Fitting a minibinder to an HxlR family regulator

The surface this binder covers is a short stretch of β-strands, the proline-rich loop between them and the neighboring helices of an HxlR family transcriptional regulator from Chitinophaga. The binder has 90 residues and reaches this surface with its second and third helices and the loop that joins them.

Target sequence: MRKENSTNALNAQELYETCGMAIALRILGGRWKPGIIWNLAQGRIRYGQLKALIPNISERMLIQQLKELEKYGFVERFVFPEVPPRVEYALTEEGKTLIPIVQALAAWGDSQRDKIKLPV

Starting binder sequence: SEEEEENERALEEYKEVVEELQRIARRLEARKDVRAEARVQKFAEDVRGTAEFYRTHPAAEETSEEIAALGRVAREFLAQARALEAEVNQ

In silico complex, binder last:
Amino acid sequence: MRKENSTNALNAQELYETCGMAIALRILGGRWKPGIIWNLAQGRIRYGQLKALIPNISERMLIQQLKELEKYGFVERFVFPEVPPRVEYALTEEGKTLIPIVQALAAWGDSQRDKIKLPV
Amino acid sequence: SEEEEENERALEEYKEVVEELQRIARRLEARKDVRAEARVQKFAEDVRGTAEFYRTHPAAEETSEEIAALGRVAREFLAQARALEAEVNQ
Repeated sequence: MRKENSTNALNAQELYETCGMAIALRILGGRWKPGIIWNLAQGRIRYGQLKALIPNISERMLIQQLKELEKYGFVERFVFPEVPPRVEYALTEEGKTLIPIVQALAAWGDSQRDKIKLPV
Repeated sequence: SEEEEENERALEEYKEVVEELQRIARRLEARKDVRAEARVQKFAEDVRGTAEFYRTHPAAEETSEEIAALGRVAREFLAQARALEAEVNQ
């Protein structure tokens, strides 16, 4: 049965998905979350300012990413009921544990800028 | 839960207030005699920002207190909007 080989592969995949690297990639993987956290490391930011600091992210995508980070407990939203309403975001205390990680990733990326040709 | 149902009603009421604000703004912007006035332009801008907030941050995850505060401010804004429209209709 072709599915018996699939069952064995799924067991190995489950073991991999519980390791620390796999967990970190599930939380921080993708093109947007590390940059969001990196920009929030500077403190509480208005939504519009955060969007402006992340070029090429759509409004829909930024909202989706922020909701996921809130759900994980890394980002906190502050709503100010004025006209029009204002929204600010900050890292939670748990989210701040990610700061040295994303700063190291950014620093490493900076060191590679002239060595690695990336698509424009 | 009963709190979740109350929050959903409060959010629907907030949505209804924003929609009424949009209707008032459209009426004022359609009037050539007033649409260029600074107060009408400011009002229409504030309505667009309020509607954009609702569209981009639908509030399933806000606390009951935050939803209530949003509602209070929106109803105050609606009262101001109605007063503005009444004044320009004189």

On the target, the strands supply R77, V79, R86, V87 and Y89, the loop runs from P81 to P85, and the helices supply Y47, E59, I63 and K67. Every structure and every effect on binding described here is computed, not measured.

The first trial makes two substitutions in the binder's loop, H57F and E62F. H57 lies against the target's Y47 and V87 and hydrogen bonds to Y89, while E62 forms a salt bridge with the target's R77. The predicted effect on affinity is strongly beneficial, and both substitutions carry forward. F57 gives up the hydrogen bond but nestles among Y47, I63 and V87, and F62 rests on R77 and V79. The binder's E66 takes over the salt bridge to R77, and its T56 shifts from E59 and I63 to Y47. The pair probably helps by covering more nonpolar surface while R77 keeps a charged partner.

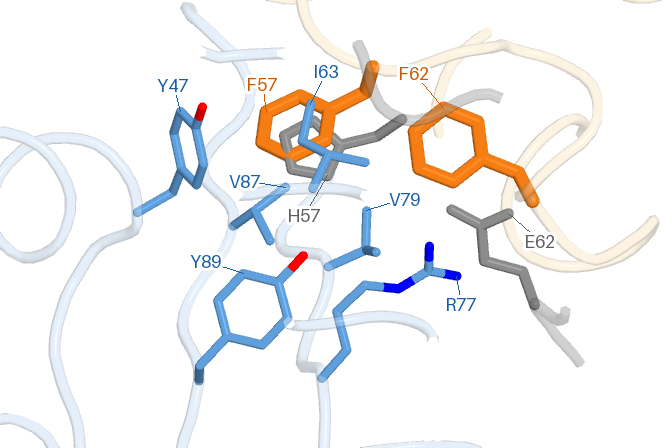
H57F and E62F near the target's Y47, I63, R77, V79, V87 and Y89, with old side chains in gray, new ones in orange and target residues in blue. Here and below, any dashes link polar atoms that lie close in one sampled model; the text follows the consensus of the predictions, so the two can differ.

Next comes E61V. In the current design, the binder's E61 leans on the target's K67, forms a salt bridge with it and makes a backbone hydrogen bond to R77. Judged against the best design so far, E61V improves predicted binding, and it is kept. Valine preserves the backbone bond and settles against R77, while the binder's F62 gains contact with V87 and its F53 with R86. The salt bridge is evidently dispensable here, perhaps because a compact, branched side chain helps seat the loop.

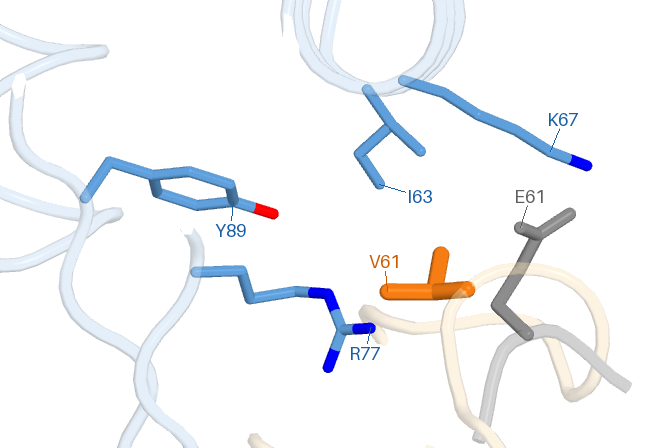
E61V with the target's I63, K67, R77 and Y89.

D46E lengthens a side chain on the binder's second helix, where aspartate rests against the target's V83. The variant is predicted to bind far less strongly than the best design so far, and D46 stays. The modelled complex has no reliable arrangement, so there are no new contacts to read. Since the charge is unchanged, the length or shape of the side chain may be what matters.

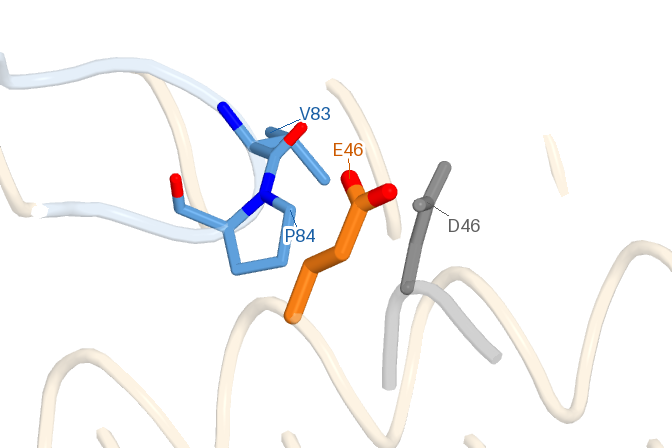
D46E, laid onto the earlier design's pose, beside the target's V83 and P84.

F77K changes the binder's F77, on the third helix, which also touches the target's V83. The predicted outcome is a large loss, so the phenylalanine remains. Lysine still reaches V83, but the binder's F53 loses R86 and its F62 loses V87. A flexible, charged chain is probably a poor replacement for a broad ring as a cover for valine.

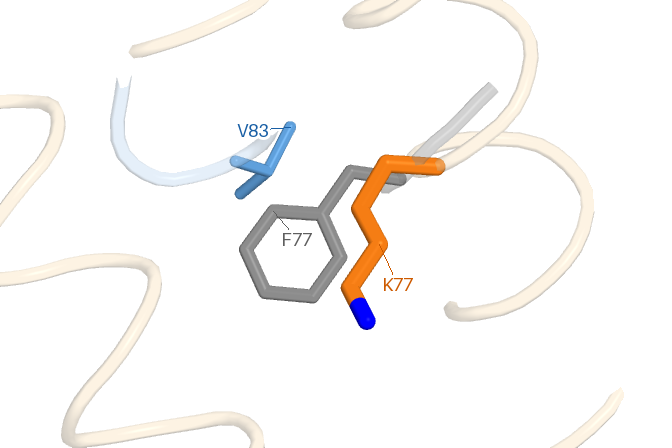
F77K beside the target's V83.

The next trial combines D46Y with V73N. The binder's D46 meets the target's V83, and its V73 sits against P81 and E82. The expected effect on binding is severely detrimental, and neither is adopted. The binder's placement on the target becomes uncertain. Extra bulk at 46 or a polar amide against proline could each be responsible.

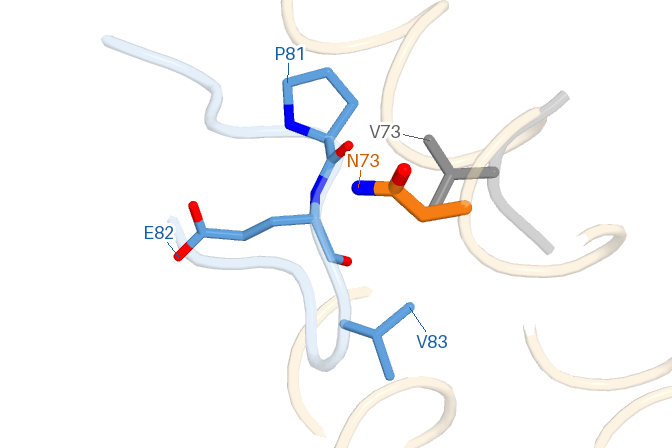
V73N, laid onto the earlier design's pose, with the target's P81, E82 and V83.

A60D and A74L follow. The binder's A60, in the loop, only grazes the target's K67, and A74, on the third helix, has no lasting contact with the target. According to the structural model, the pair increases binding, and both join the best design so far. D60 forms a salt bridge with K67, and the binder's P58 now meets I63, although F53 lets go of R86. L74 makes no lasting contact either. Giving K67 an acidic partner again is the likelier explanation, but leucine could contribute by stabilizing the binder's helix.

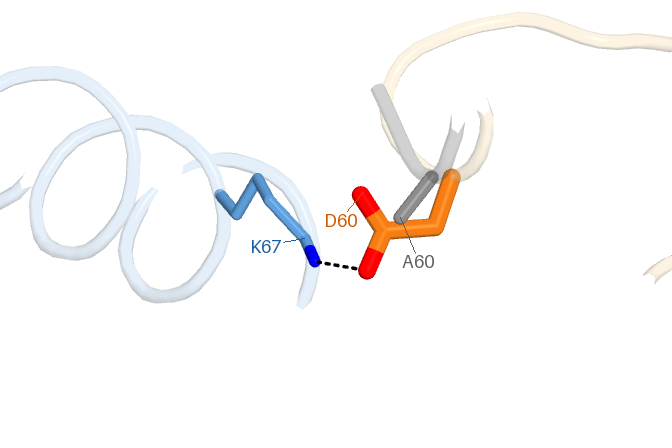
A60D beside the target's K67.

F53Y and A69V each enlarge a binder side chain a little. F53 lies across the target's P85 and V87, and A69 touches P81. The computed effect on affinity is strongly detrimental, and the pair is dropped. Both new residues keep the same partners, so the contacts do not explain the loss. A hydroxyl may be costly on this nonpolar patch, or valine may sit poorly in the helix.

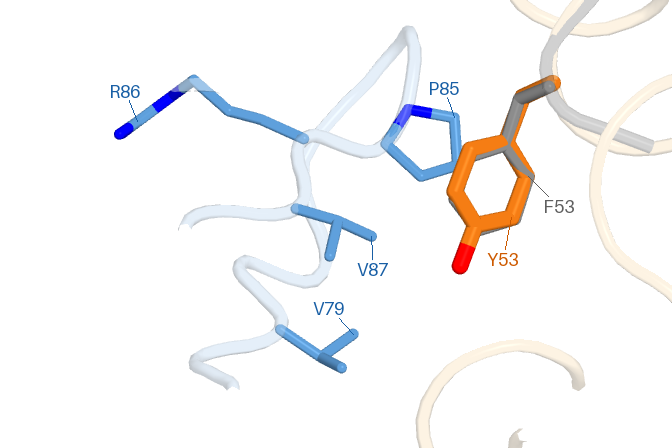
F53Y among the target's V79, P85, R86 and V87.

Then come T50W and V61D. The binder's T50 touches the target's P85, while V61 now rests on K67 and keeps its backbone bond to R77. Compared with the best design so far, the pair greatly diminishes predicted binding and is set aside. W50 spreads over P84 and P85, and D61 forms a salt bridge with K67 while retaining the backbone bond. Added contacts need not mean a better fit: tryptophan may crowd the target's loop, and a second acid next to D60 may be redundant.

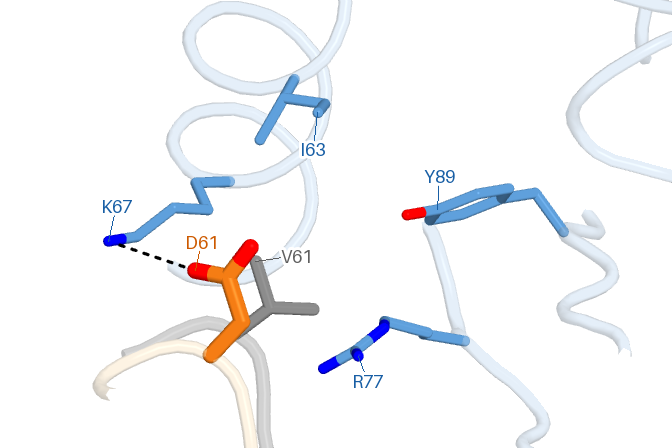
V61D with the target's I63, K67, R77 and Y89.

D60K and A69Y replace the binder's salt bridge partner for the target's K67 and the alanine against P81. This variant is expected to bind less strongly than the best design so far, which stands. K60 makes only a backbone hydrogen bond to K67, and Y69 still touches P81. Putting like charges together in place of a salt bridge is a plausible cause, though the bulky tyrosine may share the blame.

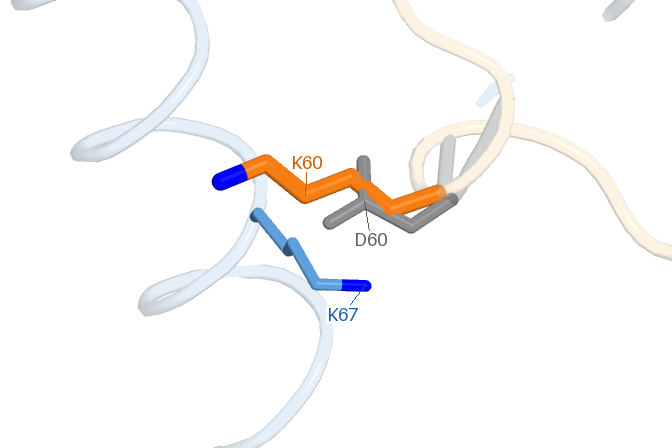
D60K beside the target's K67.

E66Q and V73L both fall on the binder's third helix. E66 pairs with the target's R77 and lies against V79, and V73 contacts P81 and E82. The modelled outcome is a large loss, and both original residues stay. No dependable binding arrangement emerges. Glutamine cannot balance the arginine's charge, and leucine branches differently from valine, so either could unsettle the fit.

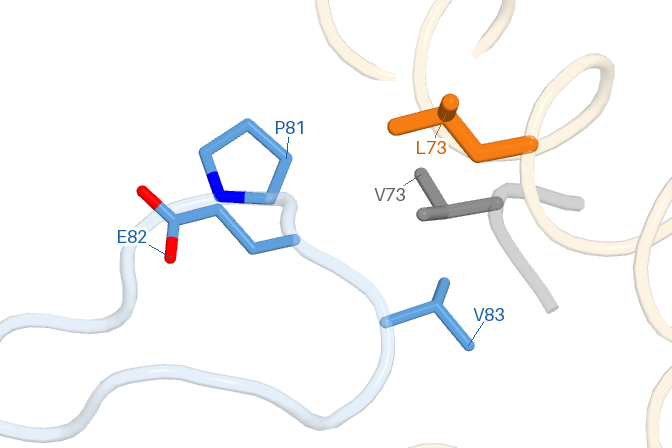
V73L with the target's P81, E82 and V83.

The following trial pairs E52H with V61W. The binder's E52 sits close to the like-charged E59 of the target, while V61 touches K67 and bonds through its backbone to R77. The predicted effect on binding is unfavorable, so neither carries forward. H52 hydrogen bonds to E59, and W61 keeps the backbone bond while reaching I63, K67, R77 and Y89. Those contacts look attractive, but the binder's P58 loses I63, which suggests that the large ring displaces part of the loop.

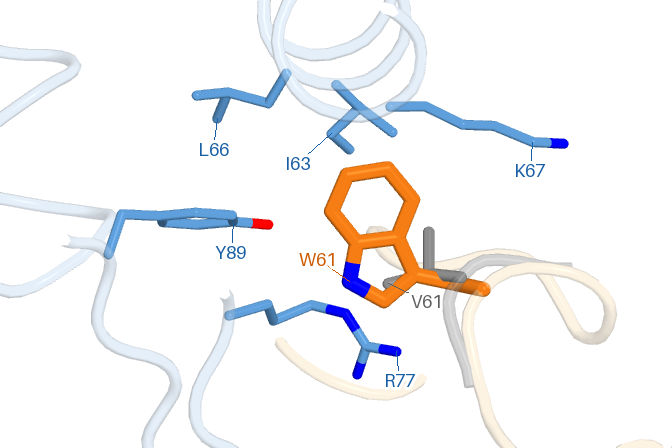
V61W among the target's I63, L66, K67, R77 and Y89.

T56S and D60A shorten two binder residues: T56, which leans on the target's Y47, and D60, which pairs with K67. In the structural model, they decrease binding, and the design stays as it is. S56 hydrogen bonds to E59 instead of touching Y47, and A60 only brushes K67. The new hydrogen bond apparently cannot make up for the lost packing and salt bridge.

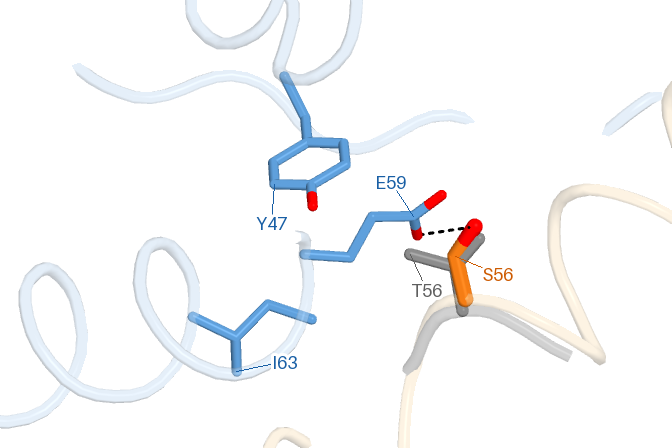
T56S with the target's Y47, E59 and I63.

D60A is also tried alongside F62L. The binder's D60 holds the target's K67, and F62 covers V79. The expected effect on affinity is detrimental, and both are discarded. A60 hardly reaches K67, L62 makes only glancing contact with R77 and V79, and the binder's P58 slips off I63. The smaller side chains seem to leave the loop less well anchored, though their shares cannot be separated.

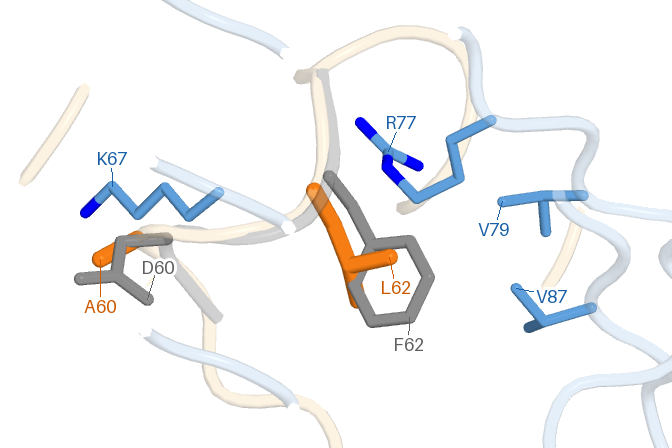
F62L and D60A near the target's K67, R77, V79 and V87.

T56R puts a long, basic side chain where the binder's threonine meets the target's Y47. Judged against the best design so far, it brings essentially no change in predicted binding, and T56 is retained. Arginine keeps the Y47 contact and extends to E59, forming a salt bridge. That bridge may earn only enough to pay for restraining and partly desolvating a flexible side chain.

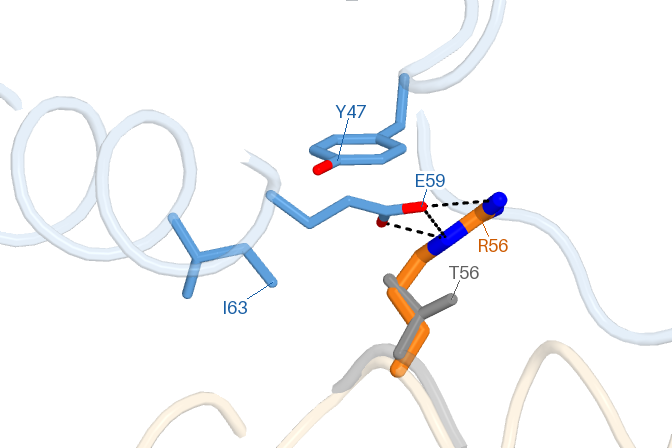
T56R with the target's Y47, E59 and I63.

R26K and D60E both conserve charge. The binder's R26, on the first helix, has no regular contact with the target, whereas D60 pairs with K67. The variant is predicted to bind about as strongly as the best design so far, which remains in place. K26 likewise stays off the interface, E60 maintains the salt bridge, and the binder's F53 regains R86. Charge appears to matter more than length at position 60.

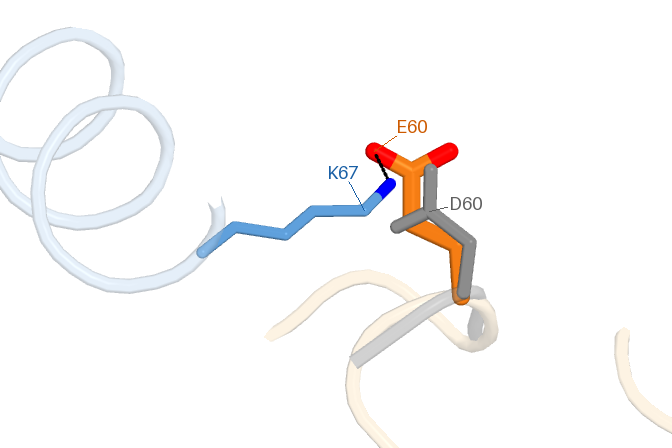
D60E beside the target's K67.

F57H and E66L come next. The binder's F57 sits among the target's Y47, I63 and V87, and E66 pairs with R77 while touching V79. The computed outcome is a large loss, and neither is kept. H57 only skims R77, V87 and Y89, and L66 keeps V79 but cannot form the salt bridge. The binder's T56 and P58 lose Y47 and I63, although D46 picks up P84 and F53 picks up V79. The likely cost is a loosened nonpolar cluster together with the loss of R77's acidic partner.

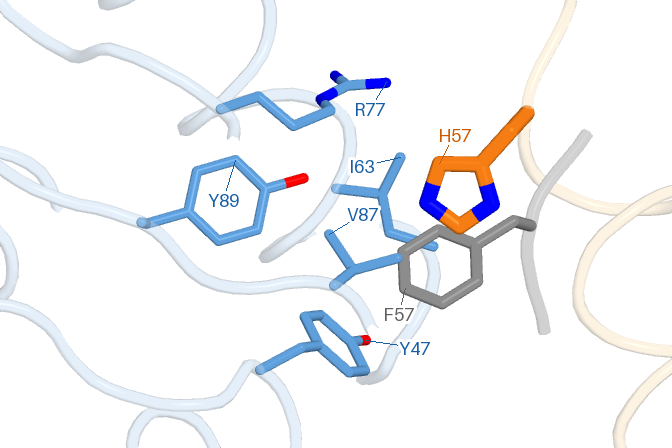
F57H with the target's Y47, I63, R77, V87 and Y89.

F53V and V73I alter the binder's contacts on either side of the target's loop, where F53 spans P85 and V87 and V73 meets P81 and E82. The modelled effect on binding is unfavorable, and the pair is left out. I73 keeps both partners, while V53 touches P85 but falls short of V87. Uncovering V87 is the most visible explanation, though isoleucine may also play a part.

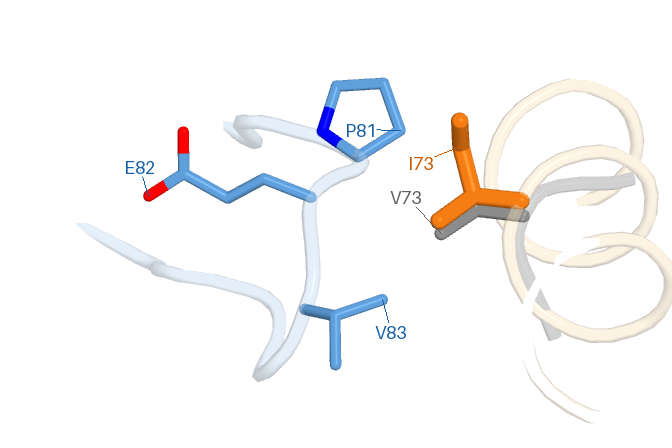
V73I with the target's P81, E82 and V83.

The best design overall carries H57F, A60D, E61V, E62F and A74L. It is predicted to bind far better than the starting design, with a confidently modelled interface.

Final binder sequence: SEEEEENERALEEYKEVVEELQRIARRLEARKDVRAEARVQKFAEDVRGTAEFYRTFPADVFTSEEIAALGRVLREFLAQARALEAEVNQ

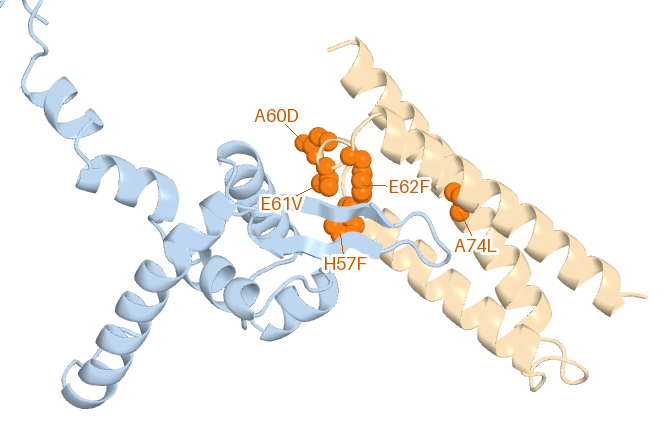
The final complex, with the target in pale blue, the binder in pale orange and the side chains that differ from the start as orange spheres.

The predictions favor a binder loop that covers this target's nonpolar patches: phenylalanine at 57 against Y47, I63 and V87, phenylalanine at 62 over V79, and a compact valine at 61, whose backbone bonds to R77. They also favor acids facing the target's basic residues, with aspartate or glutamate at 60 for K67 and glutamate at 66 for R77. Binder position 56 accepts threonine or arginine, both of which touch Y47, and pairing with the target's E59 shows no clear benefit.

Along the target's proline-rich loop, the predictions favor the original binder residues: D46 and F77 at V83, T50 at P85, F53 across P85 and V87, and A69 and V73 at P81, beside the untested L70. The clearest things to avoid are glutamate at 46 and lysine at 77, each tried alone. Paired substitutions also argue, less directly, against removing the acids at 60 and 66, replacing the phenylalanines, or adding bulk at 50, 61, 69 and 73.